The target is a precorrin-2 dehydrogenase/sirohydrochlorin ferrochelatase family protein from an unclassified Vulcanisaeta: MELVRGNAHDEELLRRNLEWADLVIIATNDQSINEKVRKLAKDMRKFFNDATNAEETEVVVPFESEINGIRVAVTTEGLSGIVARRTLEKIMNTLREDEELMNMARVWYAVKSKLKEVVSDVRTRLDLYMELDNDEKFNELAKKGFIDEALKYVMNKISSHN

The starting design is a 71-residue minibinder: MRRLPLDPETLAAHARRHGLEMRELALDDDGDFLFVFRAERDADDPLSPEEIERLVRSFARELGISLRPPS

Co-folded model of the target and the binder:
């Protein structure tokens, strides 16, 4: 793998590398650069990705990060990698500072793990998740991060039987 | 997302499995990239246009992208 640095307006650099190539994947953040490169590739009779086809897939380089089991990936689908990176950082900072959400995540992870252990039927578990999501007392406990109390509440709810 | 997100190292590894060399053209400091690929060959062991097309199309299928053929 080779990295070549240059200016998009350096037409000799572009031509030299396109001559070397059999295939060009056009995925810059600048549509005028994309158009220029597409025209050059077409004139040189090279394979290239087709942005005008509805089925065309753009190649993107996503930014991702993880917090508390939550994985976030951001792409601007080739418009700007800098924007994608800055957007991800803003999202991660927002998540990191949301104490109630982070508490809810930890409680839900514990509750789901316990329910998988003691309730084998998938449909029953899914019904329980929906019920708990709408349960005011459970949500109060989850927002406060009271894992043990939430587990006791859920187990008691299951034990009271249908 | 339906698009296949690829970092350059992963993309290069996929290309090598299909017999392609990759160059990454970093066109400015803002992360503007072109990726160019060449079917591996020597001057004394050339590939036919049909062989090159097969390798390129095999790679494109793995990426899930549509290609504009040379014409």
């Amino acid at each position: 793998m080779e990295l070549v640095r240059g200016n998009a307006h350096d037409e000799e650099l572009l031509r030299r590398n396109l001559e070397w190539a059999d295939l060009v994947i056009i995925a810059t953040n600048d549509q005028s650069i994309n158009e220029k490169v597409r025209k050059l590739a077409k004139d040189m009779r090279k394979f290239f990705n087709d942005a005008t086809n509805a089925e065309e897939t753009e190649v993107v380089v996503p930014f991702e990060s993880e917090i508390n089991g939550i994985r976030v990936a951001v792409t601007t689908e080739g418009l700007s990698g800098i924007v994608a990176r800055r957007t991800l950082e803003k999202i991660m900072n927002t998540l990191r500072e949301d104490e109630e959400l982070m508490n809810m995540a930890r409680v839900w992870y514990a509750v789901k793990s316990k329910l998988k252990e003691v309730v084998s039927d998938v449909r029953t578990r899914l019904d329980l998740y929906m019920e708990l999501d709408n349960d005011e007392k459970f949500n109060e406990l989850a927002k406060k991060g009271f894992i043990d109390e939430a587990l006791k509440y859920v187990m008691n709810k299951i034990s009271s039987h249908n | 997302m339906r698009r296949l997100p690829l970092d350059p190292e992963t993309l290069a590894a996929h290309a090598r499995r299909h017999g392609l060399e990759m160059r990454e053209l970093a066109l400015d400091d803002d992360g503007d990239f072109l990726f160019v690929f060449r079917a591996e060959r020597d001057a004394d062991d050339p590939l036919s246009p049909e062989e090159i097309e097969r390798l390129v199309r095999s790679f494109a299928r793995e990426l899930g992208i549509s290609l504009r053929p040379p014409s």

The site is built around target strands, with helices alongside. The binder's first strand pairs with the backbone of target Glu2 to Gly6, and its second with target Asp22 to Ile25. Its second helix and tail lie against target Leu23 and Phe47. Target residues are always marked as such below, and all others belong to the binder.

Every structure and outcome here is computed, not measured. Each mutant is made from, and compared with, the best design so far, called the working design.

On the first strand, Met22 touches target Met1 and pairs with target Glu2, while Phe59 in the second helix meets target Leu23. Does M22R with F59R tighten or loosen the modelled complex?

Result: It loosens it greatly, leaving no reliable placement for the binder. Putting charges at two hydrophobic contacts is the likely problem.

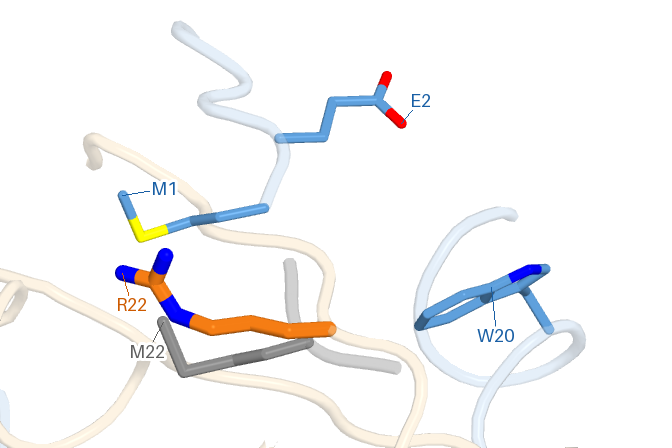
M22R laid onto the earlier pose, with the old side chain gray, the new one orange, and target Met1, Glu2 and Trp20 blue. Throughout, dashed lines are the polar contacts of just the one model drawn; a bond that most other predictions lack is treated as absent in the text.

On the second strand, Phe33 grazes target Ala27 and Thr28, and Leu34 contacts target Ile26, Thr28 and Val37. After F33Y and L34V, is the binder predicted to bind more or less avidly?

Result: More avidly, and this becomes the working design. Tyr33 makes a backbone hydrogen bond with target Ala27, Phe35 gains contact there too, and Val34 keeps only target Val37. The strand may settle better, though neither substitution can be credited alone.

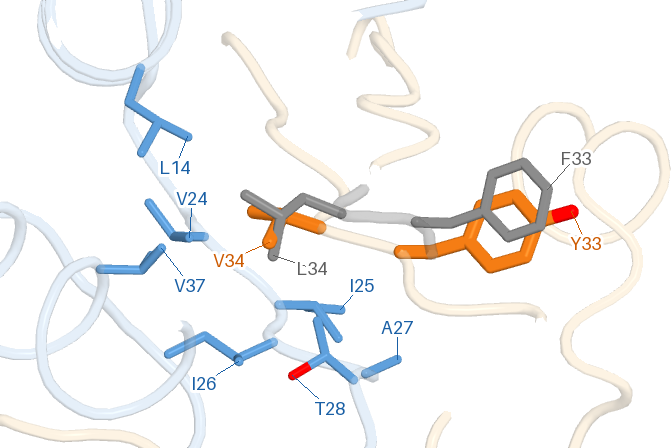
F33Y and L34V near target Ile26, Ala27, Thr28 and Val37.

In the second helix, Ile52 rests on target Asp22 and Glu53 on target Phe47. With I52L and E53Q, is predicted binding up, down or flat?

Result: Sharply down. Both positions keep their partners, but the binder shifts. The local contacts do not explain so large a loss.

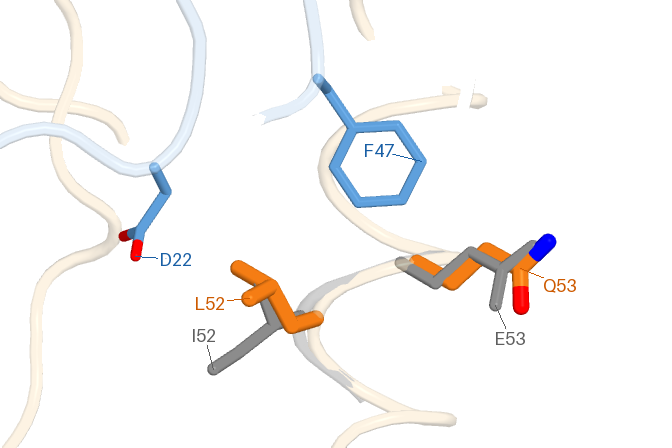
I52L and E53Q beside target Asp22 and Phe47.

Leu63 in the second helix brushes target Ile25, and Leu67 in the tail touches target Leu23. Does the L63M, L67F mutant gain or lose predicted affinity?

Result: It loses affinity. Met63 finds no lasting partner, while Phe67 reaches target Leu23, Phe47 and Asn49. The ring may touch more yet fit less comfortably.

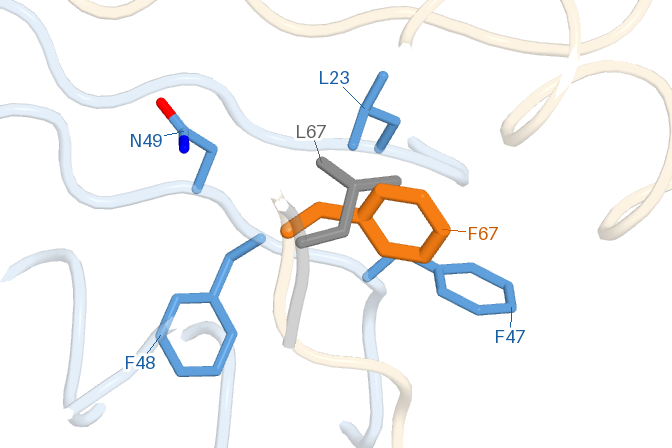
L67F among target Leu23, Phe47 and Asn49.

Glu24 pairs with target Glu2 and Val4 and touches target Leu3. Arg38 lies against target Trp20 and hydrogen-bonds to its backbone. In the model, does E24Q with R38Y tighten or loosen the complex?

Result: It loosens it considerably. Gln24 preserves its contacts, but Tyr38 only skims target Trp20 and Asp22, making the lost arginine the likelier cause.

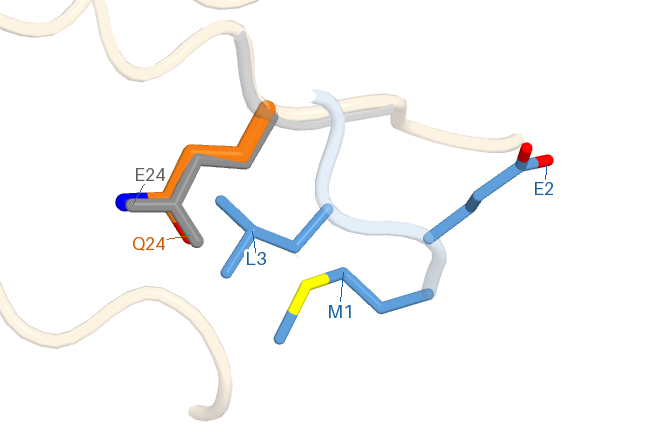
E24Q alongside target Met1, Glu2 and Leu3.

Tyr33 pairs with target Ala27, and Val36 sits against target Trp20, Ala21 and Val24. Should we expect more or less avid binding after Y33K and V36Y?

Result: Apparently neither; predicted binding is about the same, and the working design stays. Lys33 keeps the backbone bond and touches target Val61, while Tyr36 adds target Asn17 and Leu18. Both sites seem tolerant, unless opposing effects cancel.

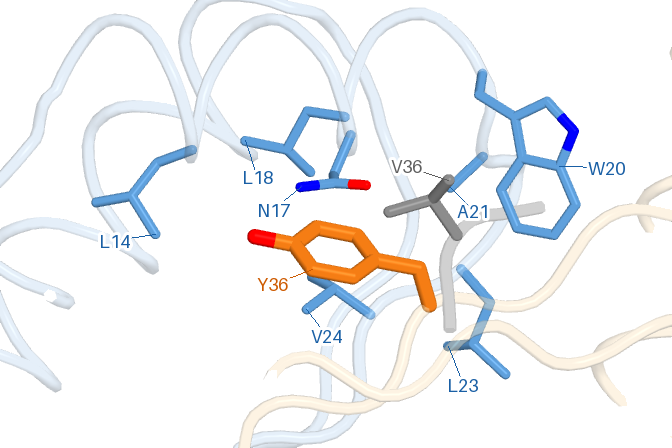
V36Y amid target Asn17, Leu18, Trp20, Ala21 and Val24.

Loop residue Arg41 forms a salt bridge with target Asp22, and Ser66 in the tail pairs with the backbone of target Asp50. Up, down or flat: where do R41N and S66Y take computed binding?

Result: Down. Asn41 has no stable contact, Tyr66 engages target Asn49 and Glu58, and Arg68 loses its salt bridge to target Asp50. The missing charge pairs may account for the drop.

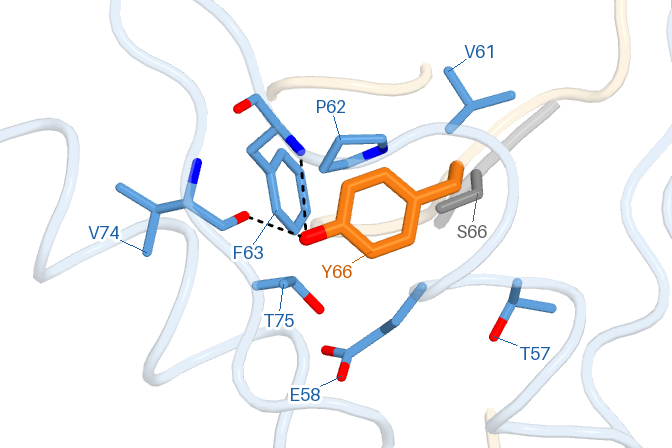
S66Y near target Thr57, Glu58 and Val61.

Tyr33 bonds to the backbone of target Ala27, while Pro69 in the tail leans on target Phe47. Is affinity predicted to be gained or lost with Y33F and P69V?

Result: Lost. Phe33 keeps the bond and adds target Phe63 and Arg85, and Val69 still meets target Phe47. The bond evidently needs no tyrosine hydroxyl, and losing proline's rigidity is one possible cost.

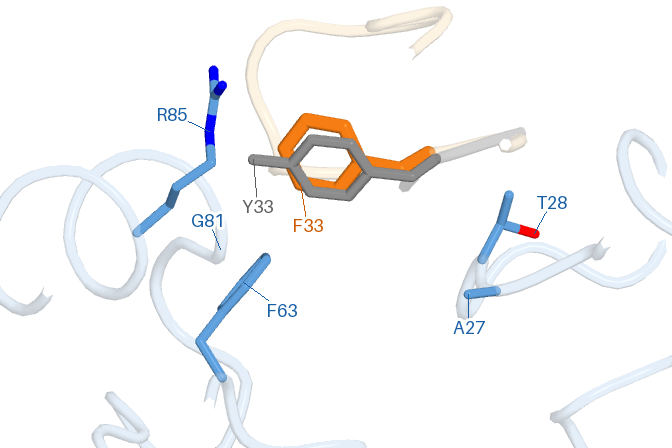
Y33F with target Ala27, Phe63 and Arg85.

Leu67 and Pro69 hold the tail against target Leu23 and Phe47, respectively. Do L67V and P69V make the modelled complex tighter or looser?

Result: Looser. Both valines retain those partners, so the contacts say little. Branching close to the backbone may suit this tail poorly.

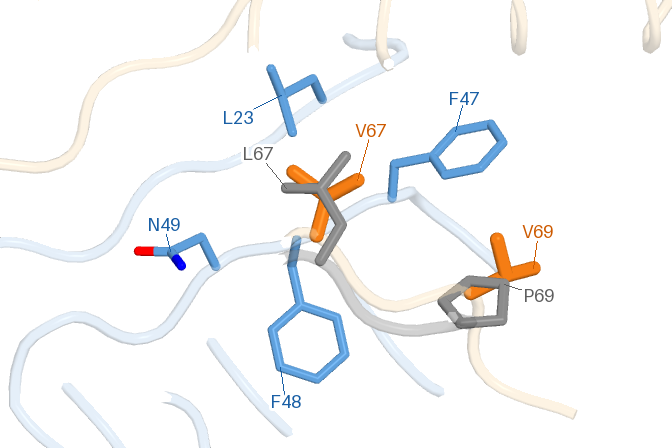
L67V and P69V against target Leu23 and Phe47.

Arg23 forms a salt bridge with target Glu2, hydrogen-bonds to target Asn17 and lies on target Trp20. Phe37 pairs with target Asp22 and Leu23, its ring against target Leu23 and Ile25. After R23M and F37D, is modelled binding more or less avid?

Result: Far less avid, with no dependable bound arrangement. Removing the arginine's polar contacts while placing an acid against hydrophobic side chains probably undermines both strands.

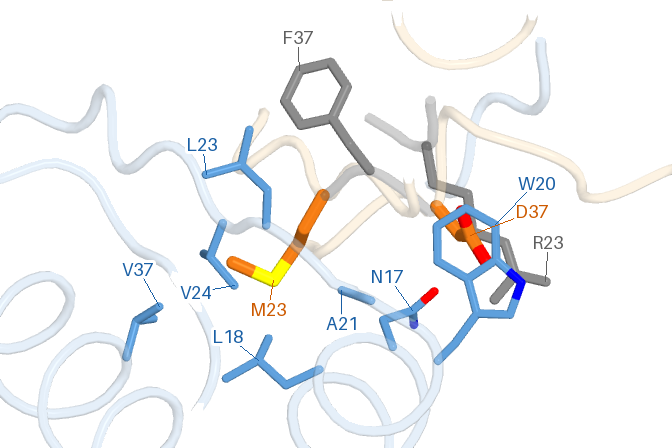
R23M and F37D laid onto the earlier pose, near target Asn17, Trp20 and Leu23.

R23W replaces the same link to target Glu2, Asn17 and Trp20, and S66K alters the residue paired with target Asp50. Is predicted binding up, down or flat?

Result: Far down. Trp23 touches target Leu3, Arg5 and Trp20, and the Lys66 backbone bonds to target Asn49. The binder moves and Glu24 loses its strand pairing, suggesting that Arg23 helps align the first strand.

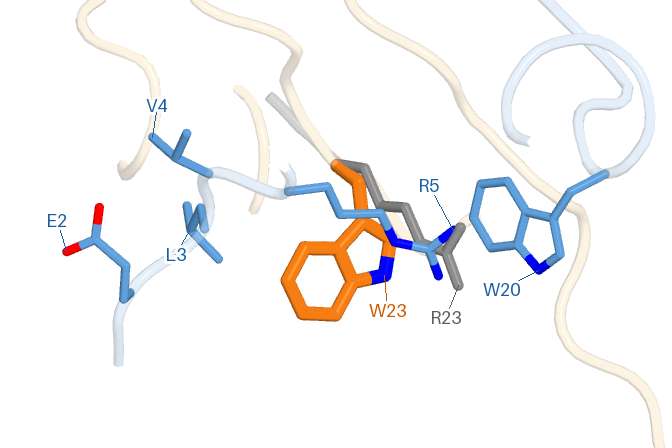
R23W beside target Glu2, Leu3, Arg5 and Trp20.

On the second strand, Asp32 touches target Thr28 and bonds to the backbone of target Asn29; Leu67 contacts target Leu23. Does the D32Y, L67M mutant gain or lose computed affinity?

Result: It loses affinity. Tyr32 meets target Thr28, Asp30 and Ile33 but drops the hydrogen bond, and Met67 trades target Leu23 for target Phe47. The new packing may not repay those losses.

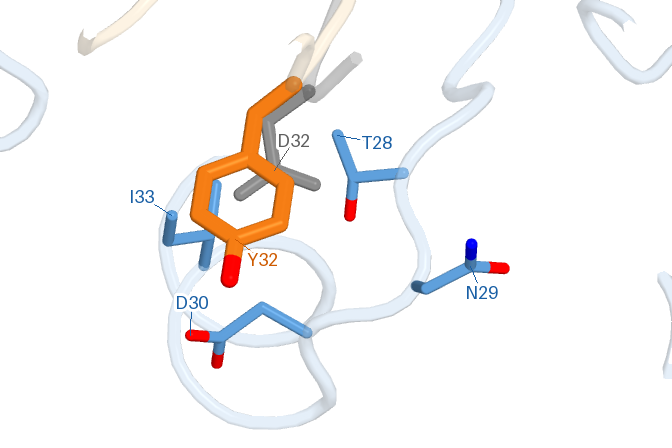
D32Y by target Thr28, Asn29, Asp30 and Ile33.

Ala26 pairs with target Val4 and touches target Arg5, while Leu67 rests on target Leu23. In the model, does A26S with L67V tighten or loosen the complex?

Result: It loosens it. The binder repositions and Ser26 hardly reaches the target, although Val67 contacts target Leu23 and Phe47. Weaker pairing along the first strand is a plausible cause.

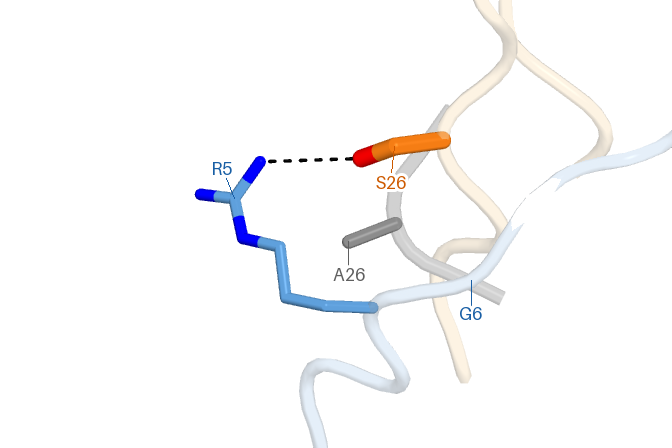
A26S next to target Arg5 and Gly6.

Toward opposite ends of the first strand, Met22 engages target Met1 and Glu2, and Leu27 touches target Ala8. Is the binder expected to bind more or less avidly after M22N and L27F?

Result: Less avidly, it seems. Asn22 keeps its partners and Phe27 adds target Asn7 and Leu14, while the distant tail loses contacts with target Asp50. Nothing at the substituted sites clearly explains the decline.

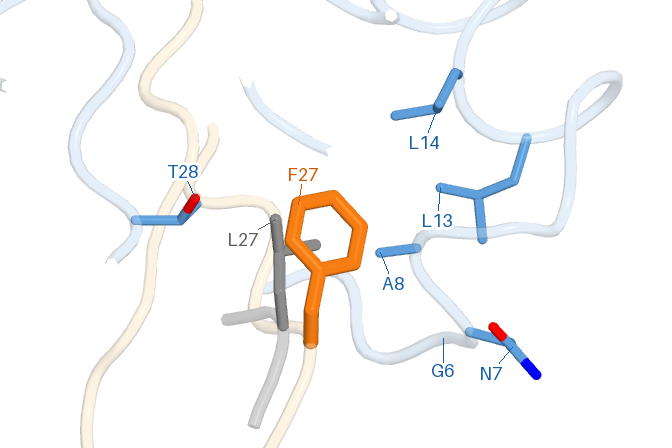
L27F among target Asn7, Ala8 and Leu14.

Arg23 pairs its charge with target Glu2, and Leu63 only just reaches target Ile25. Up, down or flat: what do R23E and L63Y do to predicted binding?

Result: Steeply down. Glu23 touches target Val4 and Trp20, Tyr63 has no consistent partner, and Glu24 and Ala26 lose backbone bonds. Repulsion from target Glu2 probably helps pry the strand away.

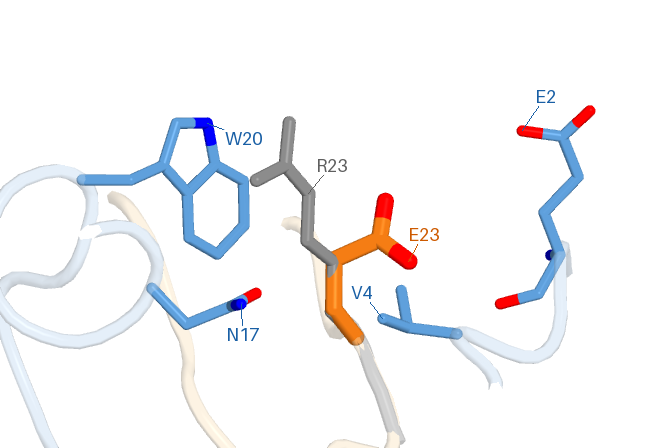
R23E with target Glu2, Val4, Asn17 and Trp20.

Asp32 engages target Thr28 and Asn29, and the Phe37 ring spans target Leu23 and Ile25. Do D32H and F37V bring a gain or a loss in modelled affinity?

Result: A loss. His32 gives up the hydrogen bond to target Asn29, and Val37 stays paired but no longer reaches target Ile25. Either change could be responsible.

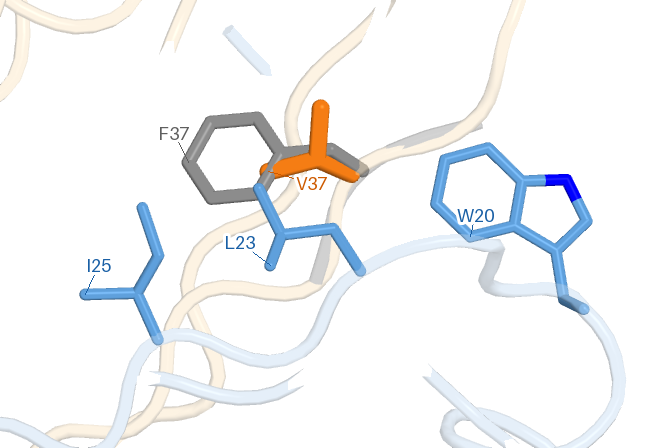
F37V near target Trp20, Leu23 and Ile25.

Asp30, in the loop between the strands, grazes target Asn29, and Ser66 pairs with target Asp50. With D30V and S66R, does the computed complex tighten or loosen?

Result: It loosens. Val30 touches the target's own Asp30, and the Arg66 backbone bonds to target Asn49. The binder shifts and Leu67 leaves target Leu23, so a less well seated tail may contribute.

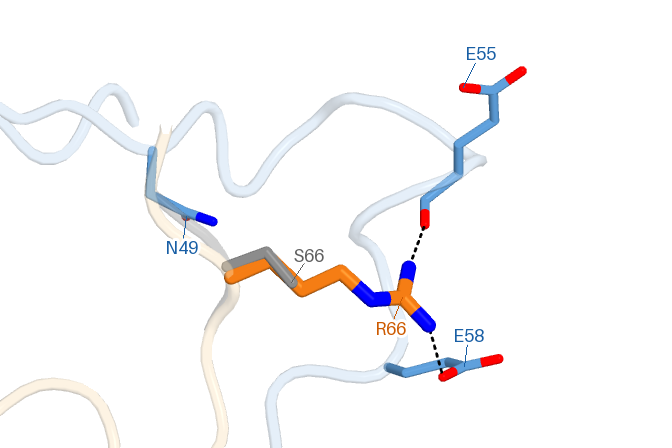
S66R beside target Asn49, Glu55 and Glu58.

Phe37 covers target Leu23 and Ile25, while Arg68 pairs with target Phe48 and forms a salt bridge with target Asp50. After F37E and R68A, is predicted binding more or less avid?

Result: Much less avid. Both positions keep their backbone bonds, but the pose changes and the salt bridge disappears. Glu37 now holds a charge against the hydrophobic patch, which is probably costly.

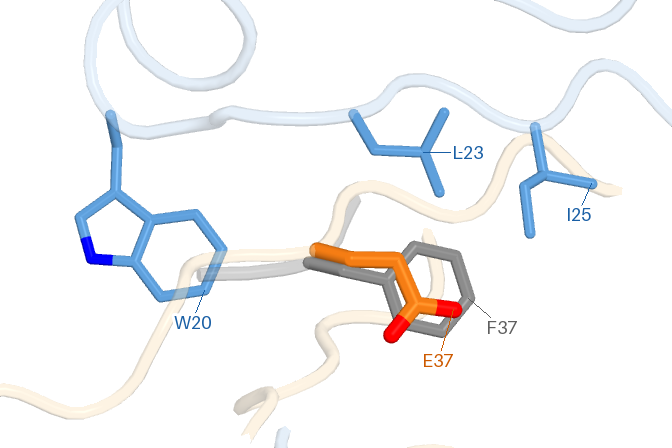
F37E against target Leu23 and Ile25.

Asp32 contacts target Thr28 and Asn29, and Val36 meets target Trp20, Ala21 and Val24. With D32N and V36L, is computed binding up, down or flat?

Result: Up, and both substitutions join the working design. Asn32 keeps the hydrogen bond to target Asn29 and adds target Ile33, while Leu36 extends to target Asn17. Asp28 also gains a backbone bond with target Gly6. Together, the substitutions seem to improve the fit while preserving their local contacts.

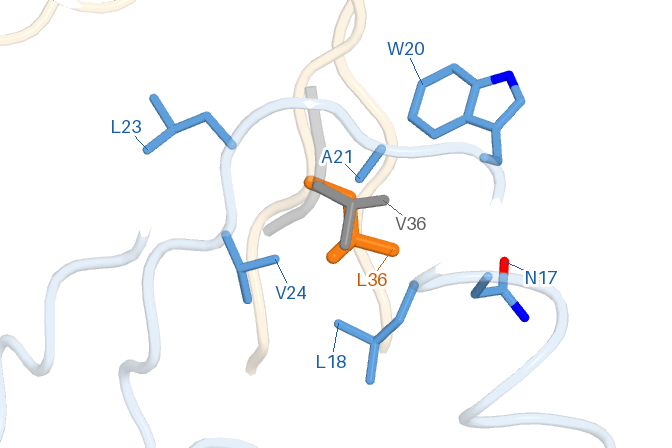
V36L amid target Asn17, Trp20, Ala21 and Val24.

The best design overall carries F33Y, L34V, D32N and V36L. Its interface is confidently modelled, and it is predicted to bind far better than the start: MRRLPLDPETLAAHARRHGLEMRELALDDDGNYVFLFRAERDADDPLSPEEIERLVRSFARELGISLRPPS

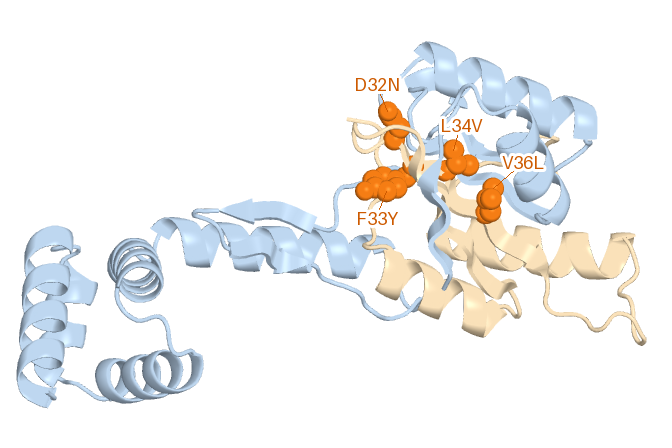
The final complex, with the target pale blue, the binder pale orange and the side chains changed by D32N, F33Y, L34V and V36L as orange spheres.

What does this target want? Substitutions came in pairs, so preferences at single positions are inferences, but the predictions favor well-paired strands above all. On the first, they favor arginine at 23, facing target Glu2, Asn17 and Trp20; every mutant replacing it fares far worse. On the second, they favor a compact hydrogen-bonding side chain at 32, tyrosine with valine at 33 and 34, a medium hydrophobic residue at 36, and phenylalanine at 37 to cover target Leu23 and Ile25. Arg38 and Arg41 appear to supply useful polar anchors at target Trp20 and Asp22.

Around target Leu23 and Phe47, the predictions favor keeping the original helix and tail, including Ile52, Glu53, Phe59, Leu67 and Pro69. The tail's bonds to target Asp50 look dispensable, since the best design does without them. The predictions weigh against charges on hydrophobic patches, an acid facing target Glu2, and bulky rings that add contact at the expense of a hydrogen bond or salt bridge.